Designing a minibinder against a Chitinophaga DUF4240 domain-containing protein

Target sequence: MNMQAIFDHFNTHQEIPVDDVTWMIANKLEVYNALQVRTNRNFAIRLLASLVDLRKTYMHDIGIQDIAFGCLMVALHRQIGDCLLVWKAKNTDFDTYCGVDIELVPFMGLPATIAYLKTNTDPDAAKALTYIAGCDEEEDFGDLDRYYAHNDQHWFMTM

Starting binder sequence: SIVKRLIEELLKILEINDLEEIEEEIEDLQEEFKREIKKSKDSGLNKRDKREIKDMFDKLLEEFEDNDIEEIKIDIKYAINFLERMLERLESQ

All structures and effects described here come from computer prediction and may not reflect real binding.

1. In the binder's third helix, Leu60 rests against the target's Phe94. Does the leucine 60 to glutamate variant bind less well than the starting sequence? Prediction: yes, less well. Glu60 still reaches Phe94, and binder Glu52 gains contact with the target's Cys98 and Gly99, but a carboxylate is probably a poor neighbour for an aromatic ring.

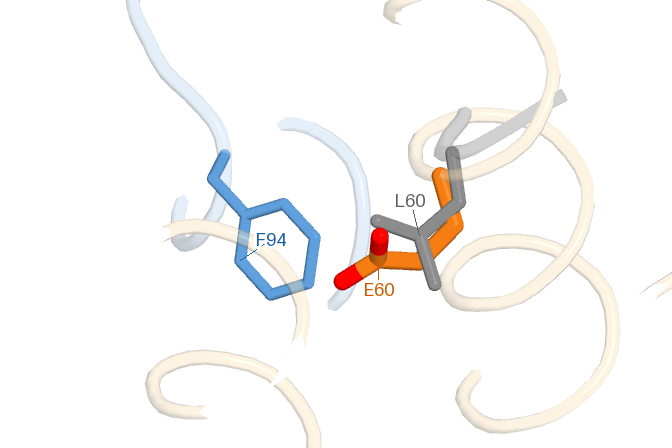
Leucine 60 to glutamate beside Phe94, with the old side chain gray, the new one orange and the target blue. Only one of the repeated predictions is pictured each time, with dashes for its possible hydrogen bonds; some don't hold up in repeat predictions, and the text doesn't count them.

2. The neighbouring binder residue, Lys59, lies against the target's Phe94 and Tyr97. Could lysine 59 to methionine give a tighter hold? Prediction: no, a much looser one. Methionine touches both rings, but the binder shifts: its Lys47 leaves target Glu139, and its Arg48 trades target Asp101 for Glu103 and Asp140. The lysine's charge may help position the helix.

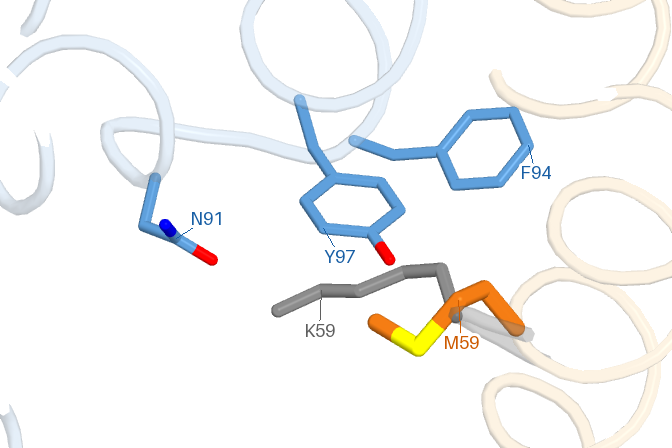
Lysine 59 to methionine, with target Asn91, Phe94 and Tyr97.

3. What does lysine 59 to leucine, beside those same two target rings, do to the strength of the complex? Prediction: it weakens it. Leucine also keeps both contacts, which suggests that hydrophobic packing alone cannot replace a long, positively charged side chain.

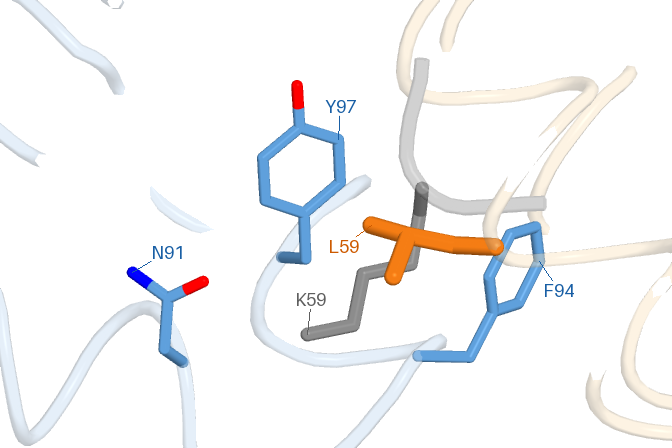
Lysine 59 to leucine, with target Asn91, Phe94 and Tyr97.

4. Is the lysine 59 to asparagine variant, again at the Phe94 and Tyr97 site, a poorer binder than the parent sequence? Prediction: yes, far poorer. The model finds no reliable binding arrangement. Short, neutral asparagine plausibly offers neither the reach nor the charge of lysine.

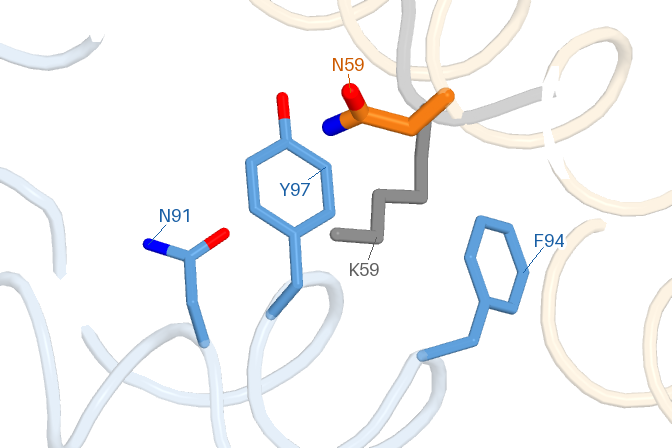
Lysine 59 to asparagine, with target Asn91, Phe94 and Tyr97.

5. Binder Arg51, in the third helix, touches the target's Ile102, forms a salt bridge with Glu103 and hydrogen-bonds to the Asp140 backbone. Binder Asp75, in the fourth, only grazes target Phe94. Could arginine 51 to aspartate with aspartate 75 to phenylalanine tighten the hold? Prediction: no, it loosens greatly, and the binder's placement becomes uncertain. Repulsion between Asp51 and the acidic patch is plausible, but the two substitutions cannot be judged separately.

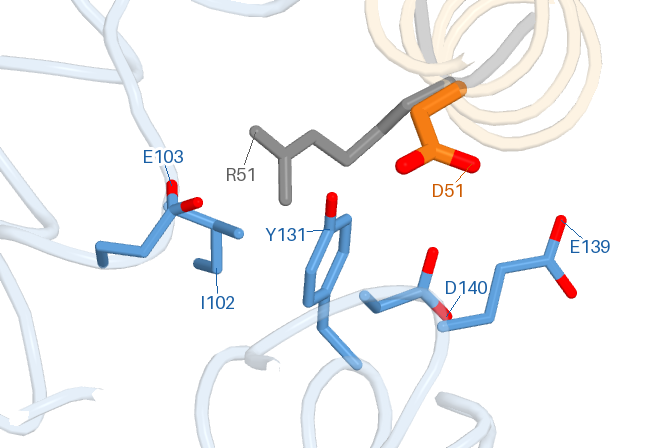
Arginine 51 to aspartate, overlaid on the parent complex, with target Ile102, Glu103, Tyr131, Glu139 and Asp140.

6. What does arginine 51 to glutamine, alone at that acidic patch, do to the complex? Prediction: it weakens it. Gln51 lies against target Tyr131 instead, and the binder moves, breaking the links from its Lys47 to target Glu139 and from its Arg48 to target Asp101. The positive charge probably anchors this end of the helix.

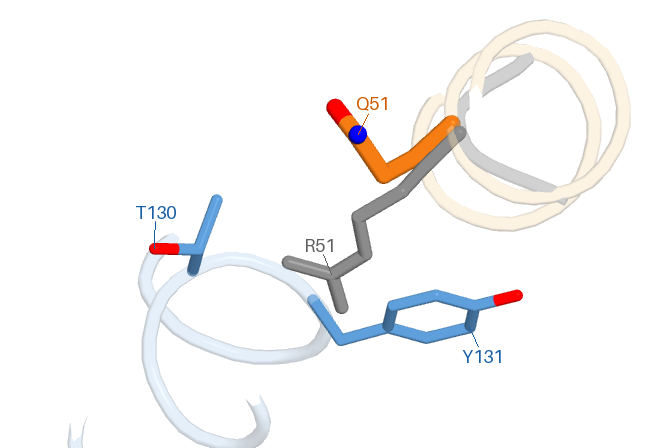
Arginine 51 to glutamine, with the parent binder overlaid on the variant complex and target Thr130 and Tyr131 drawn.

7. Met56, in the binder's third helix, packs against target Phe94. Is the methionine 56 to glutamine variant worse at binding than the parent sequence? Prediction: yes, much worse, with no dependable placement on the target. Glutamine is similar in length, so its polarity is the likely problem.

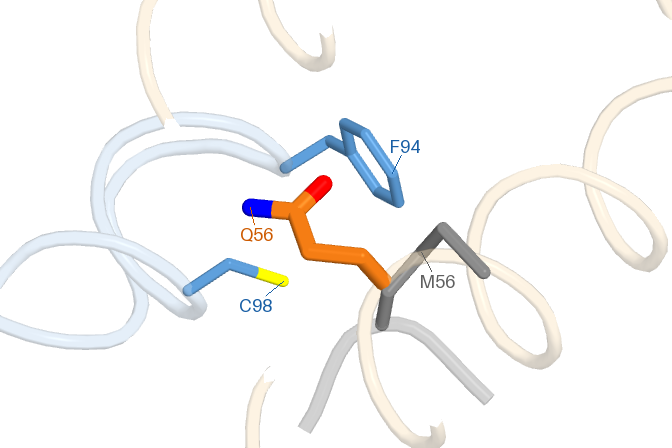
Methionine 56 to glutamine, with target Phe94 and Cys98.

8. Tyr78 meets target Phe94 from the binder's fourth helix. Could tyrosine 78 to lysine give a firmer grip? Prediction: yes, a firmer grip. Lys78 keeps the contact, and binder Glu52 now touches target Gly99. Lysine can lay its hydrocarbon stem along the ring, and its charge may suit this acidic target. This variant becomes the parent sequence.

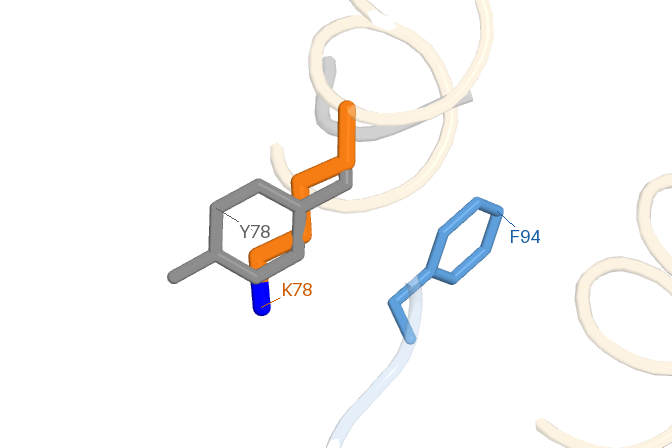
Tyrosine 78 to lysine, with target Phe94.

9. Binder Met56 still sits against target Phe94. How does methionine 56 to leucine affect the strength of the complex? Prediction: it strengthens it. Leucine retains that contact, while binder Asp55 and Phe82 settle against target Cys98 and Asp95, respectively. A compact, less flexible hydrophobic side chain may fit more snugly. The substitution joins Lys78 in the parent sequence.

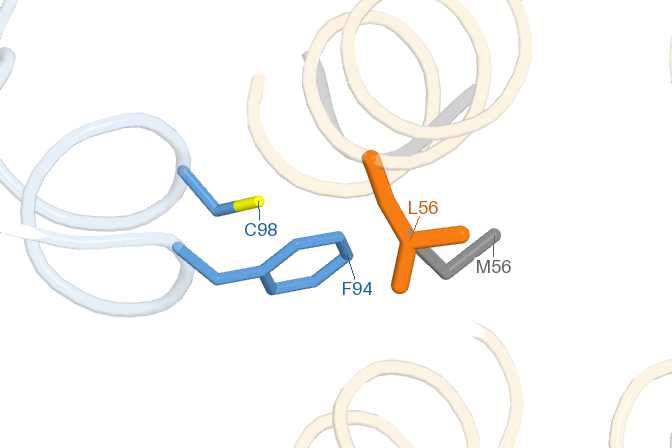
Methionine 56 to leucine, with target Phe94 and Cys98.

10. With binder Leu56 now against target Phe94, does the leucine 56 to alanine variant bind less well than its parent? Prediction: yes, less well. Alanine still touches the ring, but binder Glu52 loses target Cys98. A single methyl group probably leaves the space underfilled.

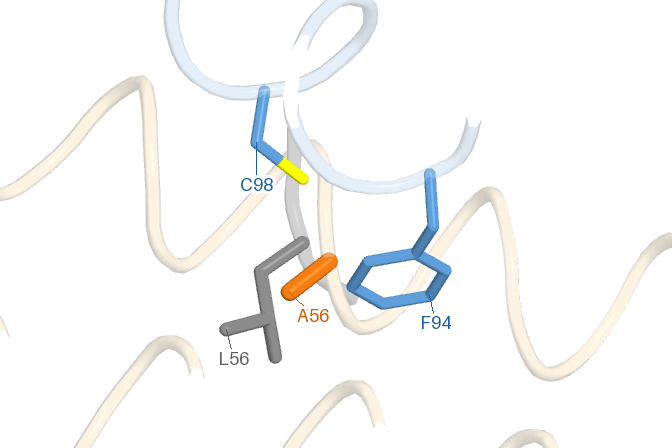
Leucine 56 to alanine, with target Phe94 and Cys98.

11. Binder Lys41 lies in a loop and makes no lasting contact with the target. Could lysine 41 to proline, combined with leucine 56 to alanine beside target Phe94, tighten the hold? Prediction: no, the hold is looser. Pro41 makes no lasting contact either, and Ala56 stays against Phe94. The alanine alone also loses ground, so it may account for this result.

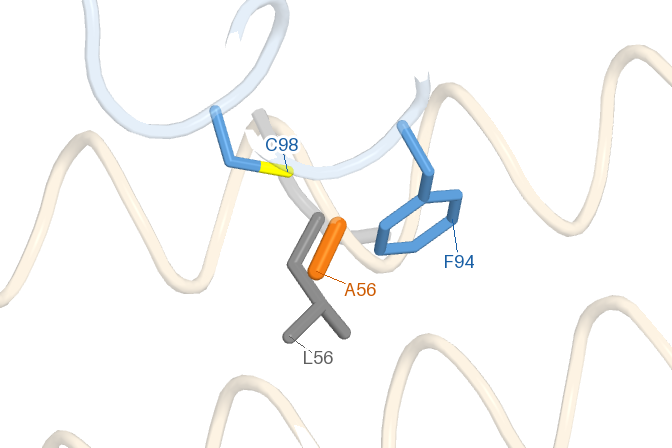
Leucine 56 to alanine in the double variant, with target Phe94 and Cys98.

12. Phe82, in the binder's fourth helix, covers the target's Asp95 and Cys98. What does phenylalanine 82 to glutamate do to the complex? Prediction: it weakens it severely. Glu82 brings a negative charge close to Asp95, binder Arg85 loses its salt bridge to that residue, and binder Ala79 leaves target Phe94. Repulsion and lost packing probably both contribute.

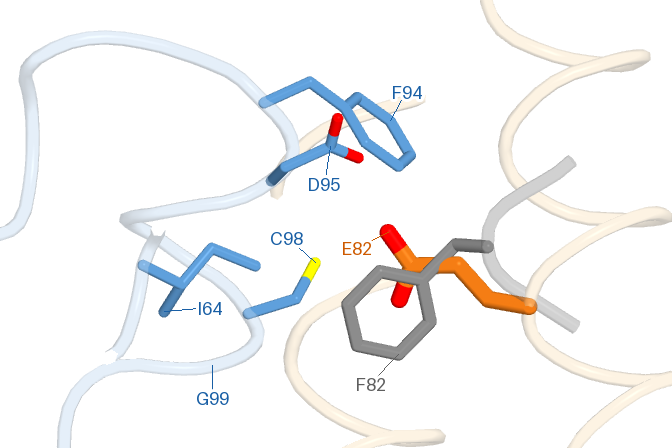
Phenylalanine 82 to glutamate, with target Ile64, Phe94, Asp95, Cys98 and Gly99.

13. One helical turn along, binder Arg85 pairs with target Asp95. Is the arginine 85 to methionine variant a poorer binder than the parent sequence? Prediction: yes, far poorer. Methionine finds no steady partner, binder Lys47 loses its packing against target Asp140, and binder Glu52 leaves target Cys98 and Gly99. The salt bridge appears to steady the wider interface.

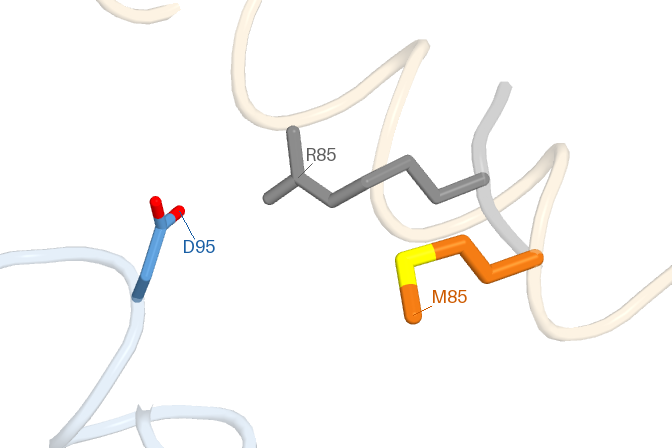
Arginine 85 to methionine, with target Asp95.

14. In the third helix, binder Lys47 touches target Glu139 and Asp140 and hydrogen-bonds to the Glu139 backbone, while binder Glu52 touches target Cys98 and Gly99. Could lysine 47 to arginine with glutamate 52 to glutamine give a tighter hold? Prediction: yes, a tighter hold. Arg47 still touches Glu139, forms a salt bridge with target Glu103 and hydrogen-bonds to the Asp140 backbone. Gln52 keeps its contacts and adds a hydrogen bond to the Gly99 backbone. Either substitution could be responsible, and both enter the parent sequence.

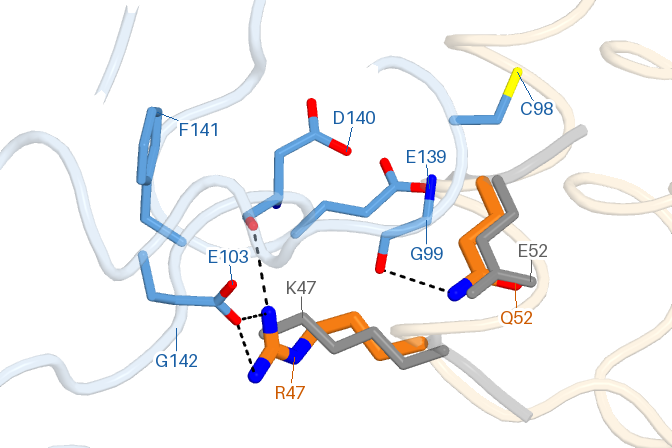
Lysine 47 to arginine and glutamate 52 to glutamine, with target Cys98, Gly99, Glu103, Glu139 and Asp140.

15. Binder Leu56 now touches both Phe94 and Cys98 of the target. What does leucine 56 to phenylalanine do to the strength of the complex? Prediction: it weakens it. Phe56 keeps only Phe94, binder Gln52 loses its packing against Cys98 and Gly99, and binder Ala79 leaves Phe94. Despite a few new contacts elsewhere, the ring seems too bulky.

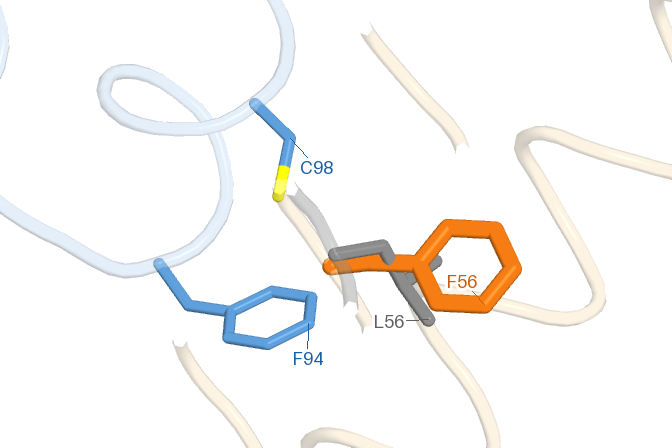
Leucine 56 to phenylalanine, with target Phe94 and Cys98.

16. Binder Lys78 lies along target Phe94. Does the lysine 78 to arginine variant bind less well than its parent? Prediction: no, they are comparable. Arginine keeps the contact, suggesting that either long, positive side chain serves. The parent sequence retains lysine.

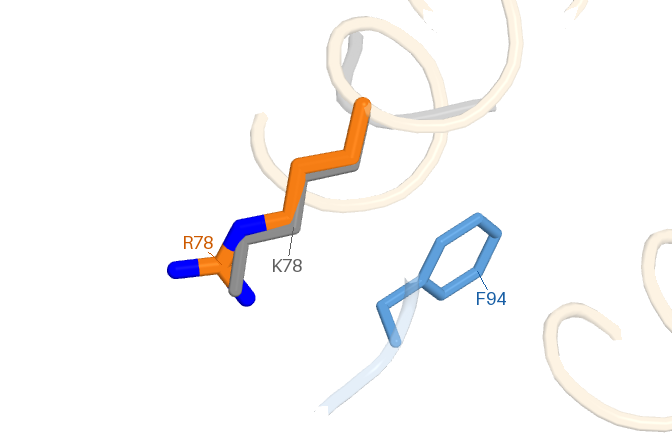
Lysine 78 to arginine, with target Phe94.

17. Binder Arg51 now touches target Ile102, hydrogen-bonds to Tyr131 and forms a salt bridge with Asp140. Could arginine 51 to glutamate tighten the hold? Prediction: no, it loosens it. Of those partners, Glu51 touches only Asp140, where like charges probably repel. A new hydrogen bond from binder Asp58 to target Tyr97 does not make up the loss.

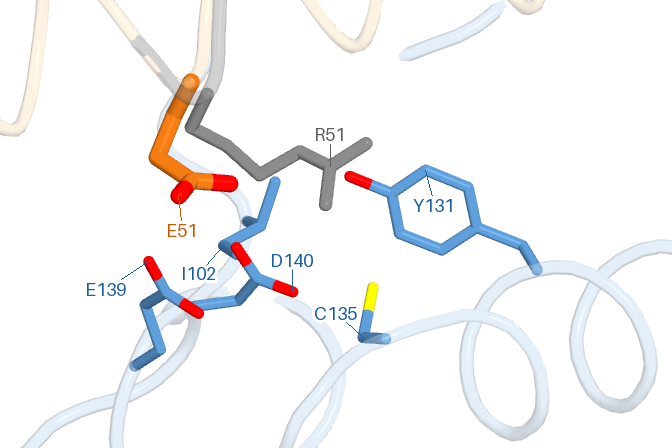
Arginine 51 to glutamate, with target Ile102, Tyr131, Cys135, Glu139 and Asp140.

The best design is variant 14, predicted to bind far better than the starting sequence. It carries lysine 47 to arginine, glutamate 52 to glutamine, methionine 56 to leucine and tyrosine 78 to lysine.

Final binder sequence: SIVKRLIEELLKILEINDLEEIEEEIEDLQEEFKREIKKSKDSGLNRRDKRQIKDLFDKLLEEFEDNDIEEIKIDIKKAINFLERMLERLESQ

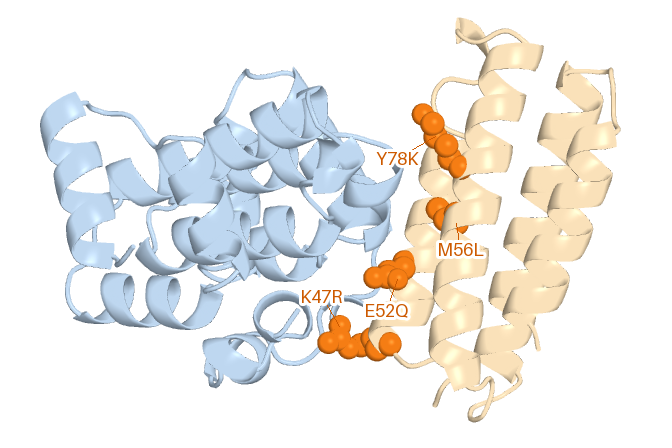
The final complex, with the target pale blue, the binder pale orange and the substituted side chains as orange spheres.

The predictions favor a hydrophobic centre flanked by positive charge. Around the target's Phe94, Tyr97 and Cys98, they favor binder leucines at 56 and 60, phenylalanine at 82, lysine at 59, and lysine or arginine at 78. Position 56 appears selective for size, with leucine ahead of methionine, alanine and phenylalanine.

At the flanks, they favor binder Arg85 against target Asp95 and binder Arg51 against the acidic patch around Asp140. Binder Arg47 and Gln52 are supported as a pair. Binder Arg48, Lys54 and Asp55 also form modelled salt bridges, to target Asp101, Glu139 and Asp140, and Lys90, respectively, though no variant tests them.

The predictions argue against negative charge at binder positions 51, 60 and 82, a polar side chain at 56, and neutral replacements at 51, 59 and 85.